# Side-chain replacements in a minibinder for a metal-sulfur cluster assembly factor

The starting design is a helical minibinder of 87 residues, with no confidently predicted position on its target, a metal-sulfur cluster assembly factor from Niveibacterium. Nothing here is measured: structures and outcomes alike come from prediction.

Target: MTSPTPPDSAAILDALSEVADPELGVGIVPLGLIYEARAEGATLHITLTLTSPTCPLGDVLIADVEDALTAHFPDYMSEVTLTFDPPWTPERMSPAARAAMS

Starting binder: SIRAAMERYLRELEELKKEVAGMSREEQVRRYREKFLRNIDILRRMGIGDPEIIEWALRKLNDPEFLKNLPQTMEKILKYQFKKGLQ

In silico complex, binder last:
Amino acid sequence: MTSPTPPDSAAILDALSEVADPELGVGIVPLGLIYEARAEGATLHITLTLTSPTCPLGDVLIADVEDALTAHFPDYMSEVTLTFDPPWTPERMSPAARAAMS
Amino acid sequence: SIRAAMERYLRELEELKKEVAGMSREEQVRRYREKFLRNIDILRRMGIGDPEIIEWALRKLNDPEFLKNLPQTMEKILKYQFKKGLQ
């Protein structure tokens, strides 16, 4: 059953909880790599960052996010954007992310 | 061909997963690392994939922190590099 109502940001973030940063292997949600997640019409808008602007893996991450969104919300299109403004800082990490990296 | 190289990579990786299932973690990592290094060399010789990502991958195959998460991260990255060659 596809969702008859648009997902809220929490539902989108739950779907993205399975996606890991390709460099660190730690979940992108607890790393604080998602700057925005919302539905607008039939499109899901996701804004992502990486822990380092010199990391070349942006396209890999975008593909993983798109795969997760398609699996959980097959009736929605997605627009996934990578940005480094503002730059990511370690203060965005959750306690779960800090534990996973230790 | 590029498709043939990708299909062989994926097939051999699935067979490797079965072969290493009973081995120690250290041996599993060694076997996976050897497989990934060979396919990075194939990508370089065929001139496919993003050179920046390939150099990153080489550095990571010598990084102890990254090796803790082998093979899942690297197998996906190399698959995407072969796929870029098909476009």

Each design makes replacements in the template, the best binder so far, and is compared with it.

## Design 1: Tyr80Asp

Tyr80, in binder helix 5, has no assignable contacts yet. Tyr80Asp yields a binder predicted to grip the target less firmly than the template. Its placement stays uncertain, so contacts offer no explanation.

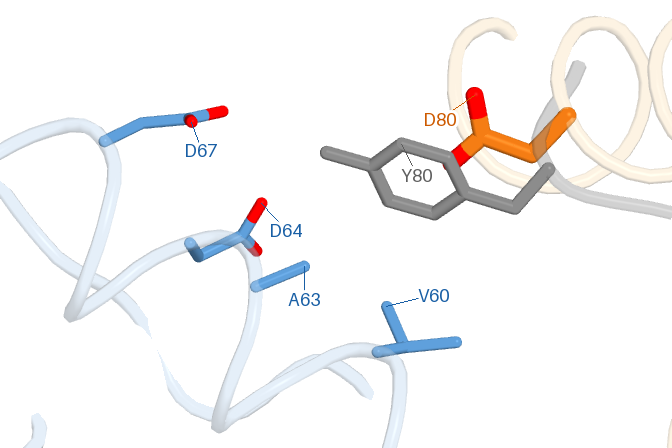
Tyr80Asp with target Val60, Ala63, Asp64 and Asp67; the old side chain is gray, the new one orange and target residues blue. Throughout, dashed lines are the polar contacts of just the one model drawn; the text follows the consensus of the predictions, so the two can differ.

## Design 2: Asn69Tyr/Ile77Leu/Lys84Gln

Asn69 lies in helix 4, and Ile77 and Lys84 in helix 5, all without known partners. This variant is a weaker predicted binder than the template. No reliable arrangement emerges, and the three effects cannot be separated.

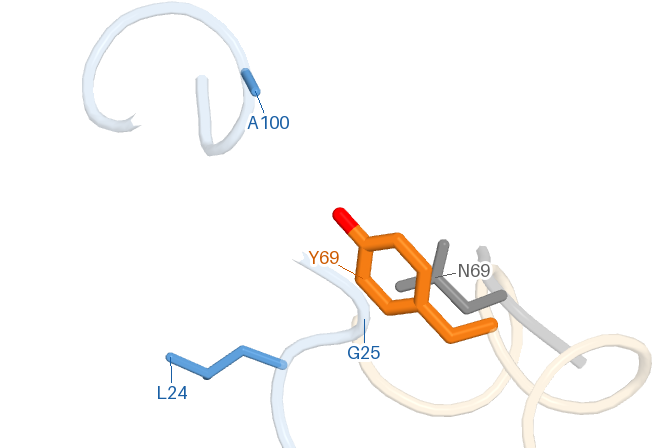
Asn69Tyr with target Leu24, Gly25 and Ala100.

## Design 3: Ile77Ala

Here Ile77 alone changes, shrinking to a methyl side chain. The model says this likely diminishes binding. The complex remains unresolved, though lost hydrophobic surface is a plausible cause.

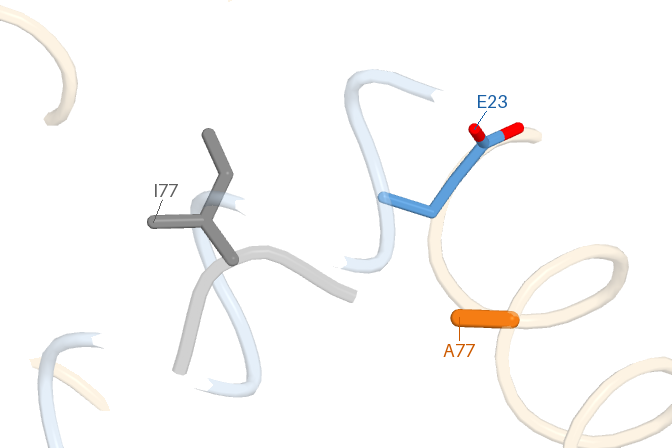
Ile77Ala with target Glu23, the old binder overlaid on the new pose.

## Design 4: Ile53Val/Lys76Pro/Lys84Leu

Ile53 in helix 3 and two lysines in helix 5 likewise lack defined contacts. The variant shows a predicted loss of affinity and still finds no definite site. Proline may disrupt helix 5, but its effect is not isolated.

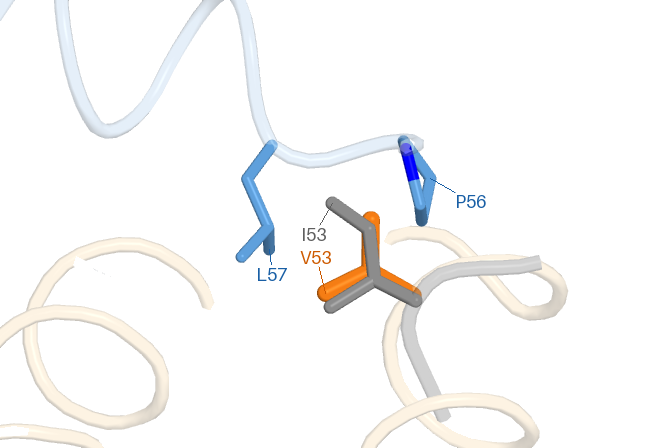
Ile53Val with target Pro56 and Leu57.

## Design 5: Met6Lys

Met6, in helix 1, has no established partner. Met6Lys yields a binder expected to grip more firmly, and it becomes the template.

The binder now docks in a defined way, although Lys6 makes no lasting target contact. Added positive charge may suit this acidic target, or the effect may pass through the binder's fold.

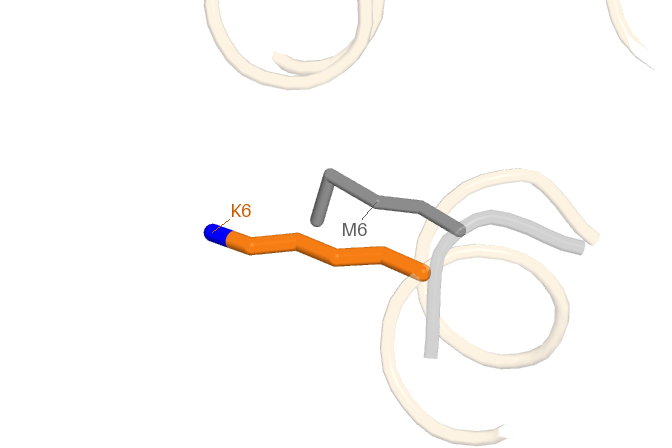
Met6Lys, with no target residue close enough to draw.

## Design 6: Tyr80Lys

In this template, Tyr80 hydrogen-bonds to target Asp59 and rests against Asp59 and Val60. The Tyr80Lys variant is a much weaker predicted binder, and its docking becomes uncertain. Even near acidic residues, a positive charge apparently cannot substitute for the ring's packing.

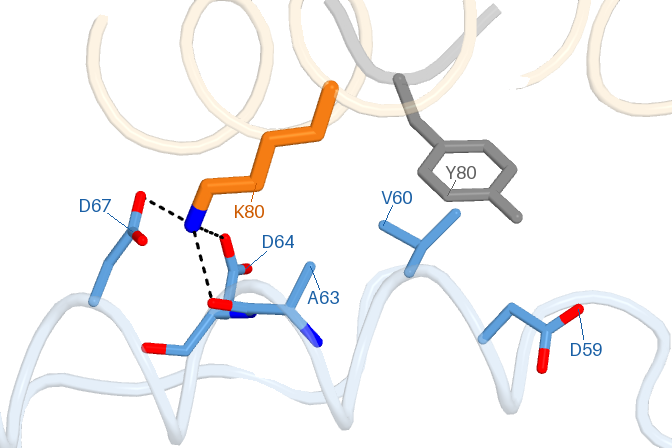
Tyr80Lys with target Asp59, Val60, Ala63, Asp64 and Asp67.

## Design 7: Ile53Val/Lys76Tyr/Ile77Val

Ile53 lies against target Pro56 and Leu57, Lys76 packs and forms a salt bridge with target Asp64, and Ile77 touches target Leu57. According to the model, these replacements likely diminish binding sharply. The defined placement disappears. Shortening both isoleucines and removing the charge could each contribute.

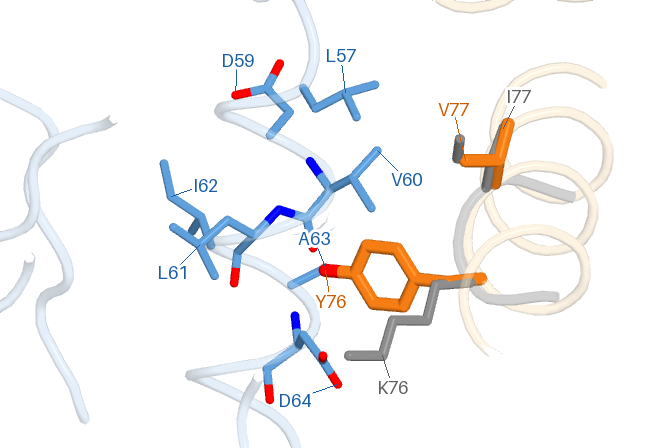
Lys76Tyr and Ile77Val overlaid on the template's pose, with target Leu57 and Asp59 through Asp64.

## Design 8: Ile53Thr/Lys76Ile/Tyr80Trp

The old residues contact the target's Pro56–Leu57 patch, Asp64, and Asp59 with Val60, respectively. The variant shows a large predicted loss of affinity, with no dependable binding mode. Three contact points change together, so this does not show whether tryptophan alone would fit.

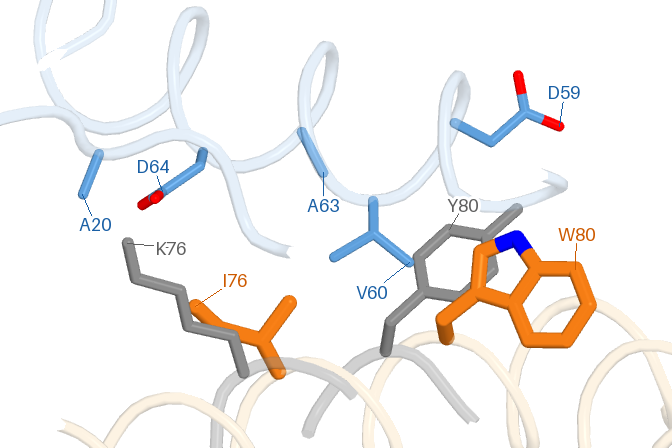
Lys76Ile and Tyr80Trp overlaid on the template's pose, with target Ala20, Asp59, Val60, Ala63 and Asp64.

## Design 9: Tyr80Asn

Tyr80, the partner of target Asp59 and Val60, becomes a small amide. Tyr80Asn yields a binder predicted to grip far less firmly, and the model cannot place it reliably. Asparagine can hydrogen-bond but probably lacks the reach and broad face of tyrosine.

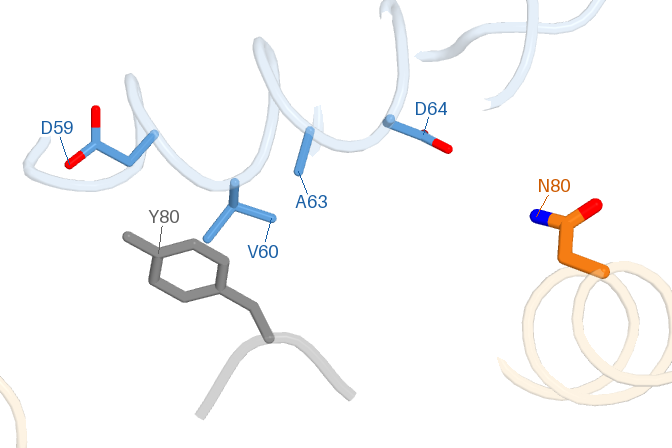
Tyr80Asn overlaid on the template's pose, with target Asp59, Val60, Ala63 and Asp64.

## Design 10: Ile77Glu

Ile77 makes a hydrophobic contact with target Leu57. The Ile77Glu variant is expected to be a much weaker binder. Its position is no longer clear, presumably because a carboxylate is costly to bury against leucine, especially on an acidic target.

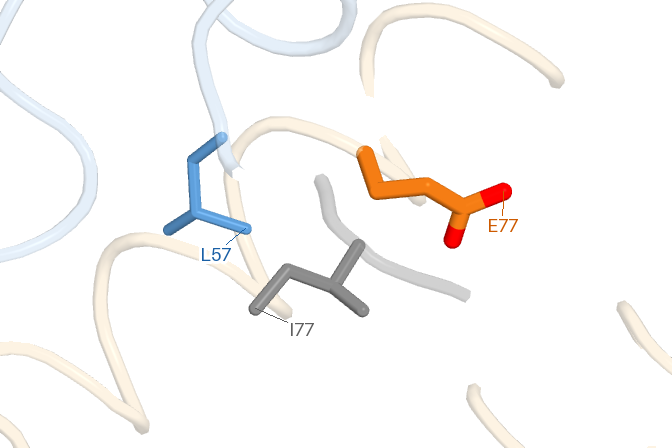
Ile77Glu overlaid on the template's pose, with target Leu57.

## Design 11: Leu10Lys

Leu10, in helix 1, has no persistent target contact. The model says Leu10Lys likely enhances binding, so it joins Met6Lys in the template.

Lys10 also stays off the target, but the interface shifts. Tyr80 gains packing on target Ala63, while binder Asp50 approaches the like-charged target Asp59. Binder Lys60 loses its salt bridge to target Glu23, and binder Asn69 its hydrogen bond to the target's Leu24 backbone. These mixed changes do not explain the gain; overall charge might.

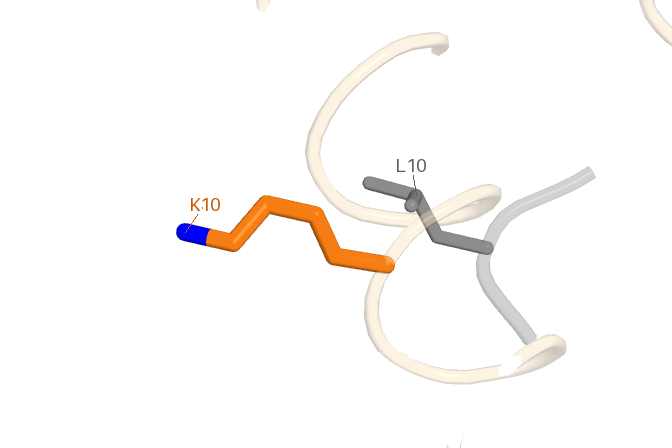
Leu10Lys, with no target residue within drawing range.

## Design 12: Glu14Lys/Glu52Ala/Gln81Met

Glu14 in helix 1 has no steady partner, Glu52 in helix 3 packs against target Pro56, and Gln81 in helix 5 grazes target Val60. The variant shows a large predicted gain in affinity, and all three replacements enter the template.

Ala52 only brushes Pro56, and neither Lys14 nor Met81 holds a target contact. Binder Asp50 no longer sits near target Asp59. With two acids removed and a lysine added, reduced repulsion is a reasonable inference, but no single replacement can be credited.

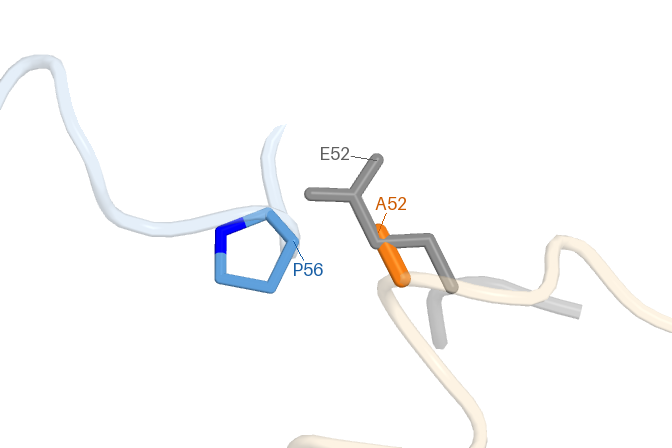
Glu52Ala with target Pro56.

## Design 13: Ala52Ile

Ala52 is only just in contact with target Pro56. Ala52Ile yields a binder predicted to grip much less firmly. Ile52 does pack against Pro56, but binder Ile53 loses its own contact there. A branched side chain may crowd its neighbor in a way that alanine and flexible glutamate do not.

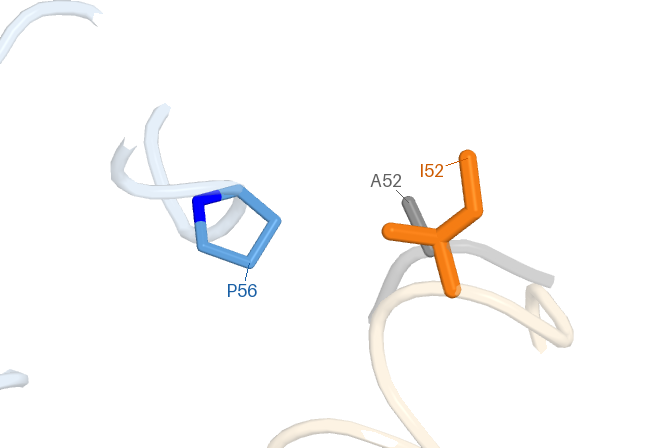
Ala52Ile with target Pro56.

## Design 14: Lys76Tyr

Lys76 now hydrogen-bonds to the backbone of target Ala20, besides packing and pairing with target Asp64. The Lys76Tyr variant is a far weaker predicted binder, with no settled placement. This isolated replacement suggests that the site needs lysine's flexible reach and positive charge.

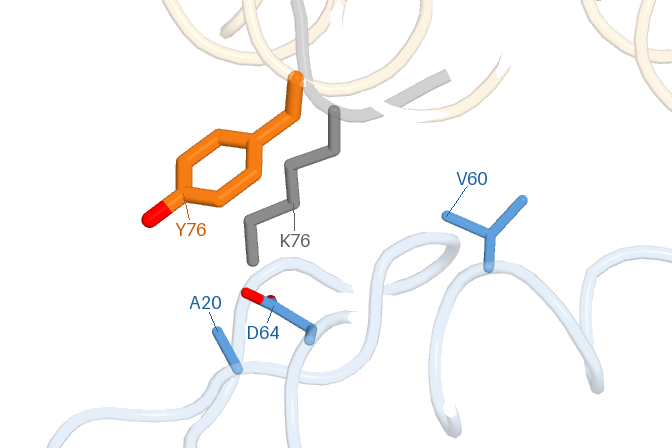
Lys76Tyr overlaid on the template's pose, with target Ala20, Val60 and Asp64.

## Design 15: Glu26Leu/Arg31Leu/Met74Val

Glu26 and Arg31 in helix 2 and Met74 in helix 5 make no sustained target contacts. By the model's account, replacing them likely diminishes binding greatly. The new residues do not engage the target either, so contacts give no explanation; the binder's own fold may suffer.

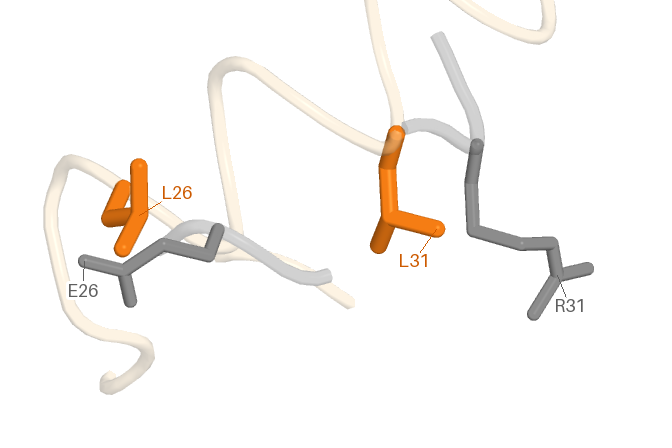
Glu26Leu and Arg31Leu, with no target residue near enough to show.

## Design 16: Phe36Leu/Trp56Phe/Leu70Asn

Phe36 in helix 2 has no regular target partner. Trp56 in helix 3 covers target Glu23, Pro56 and Leu57, and Leu70, in a loop, rests on target Leu24. The variant shows a predicted loss of affinity.

Leu36 stays off the target and Phe56 keeps the same partners, but Asn70 only skims target Glu23, Leu24 and Gly25. Binder Ile53 also loses target Pro56. Looser hydrophobic packing may be responsible, though no replacement is isolated.

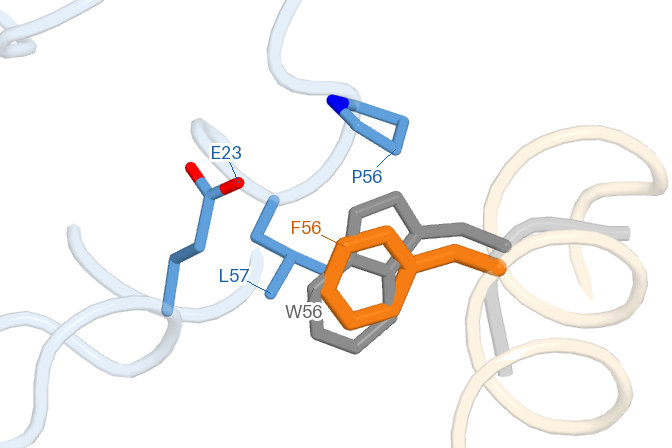
Trp56Phe with target Glu23, Pro56 and Leu57.

## Design 17: Phe66His

Phe66, in helix 4, lightly touches target Pro22 and Glu23. Phe66His yields a binder expected to grip less firmly.

His66 keeps no stable target contact. Binder Asn69 regains its hydrogen bond to the target's Leu24 backbone, while Lys76 trades packing on target Asp64 for target Pro22. The smaller, more polar ring may shift how the binder sits.

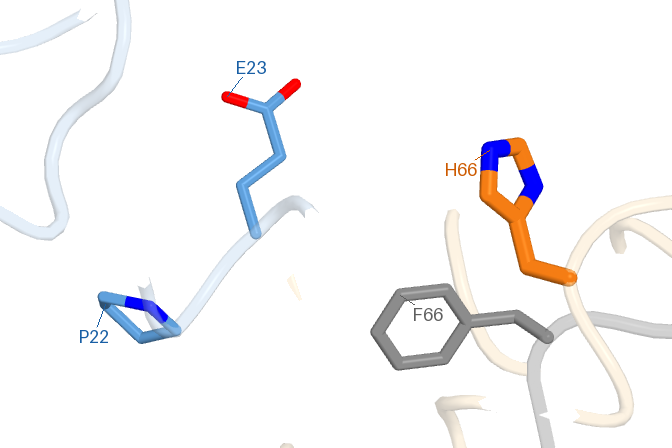
Phe66His with target Pro22 and Glu23.

## The final design

Design 12 is the best overall, carrying Met6Lys/Leu10Lys/Glu14Lys/Glu52Ala/Gln81Met. It has a confidently modelled interface and is predicted to bind far better than the starting design.

Final binder: SIRAAKERYKRELKELKKEVAGMSREEQVRRYREKFLRNIDILRRMGIGDPAIIEWALRKLNDPEFLKNLPQTMEKILKYMFKKGLQ

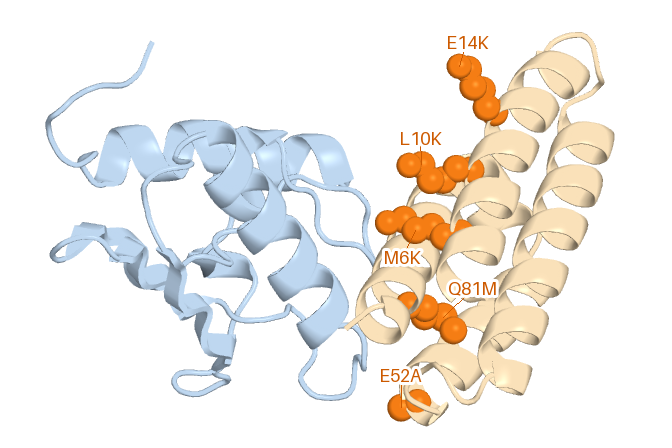
The final complex, target pale blue and binder pale orange, with side chains that differ from the start as orange spheres.

## What this target wants from a binder

The predictions favor a hydrophobic center. Binder Ile53 and Trp56 cover target Pro56 and Leu57, with Trp56 also reaching Glu23. Ile77 meets target Leu57 and Val60, Leu70 meets target Leu24, and the aromatic Tyr80 lies across target Asp59, Val60 and Ala63.

Around this center, they favor hydrogen-bond donors and positive charges. Binder Thr73 and Lys76 bond to the target backbone at Pro22 and Ala20, respectively. Lys76 also pairs with target Asp64, and Lys79 and Lys83 with target Asp67. Among these, only Lys76 is tested by replacement. Away from the interface, lysines in helix 1 are favored, possibly for their charge.

The predictions disfavor small or charged residues at binder positions 77 and 80, tyrosine at 76, branched bulk at 52 and histidine at 66. They also caution against assuming that residues outside the interface can be changed freely.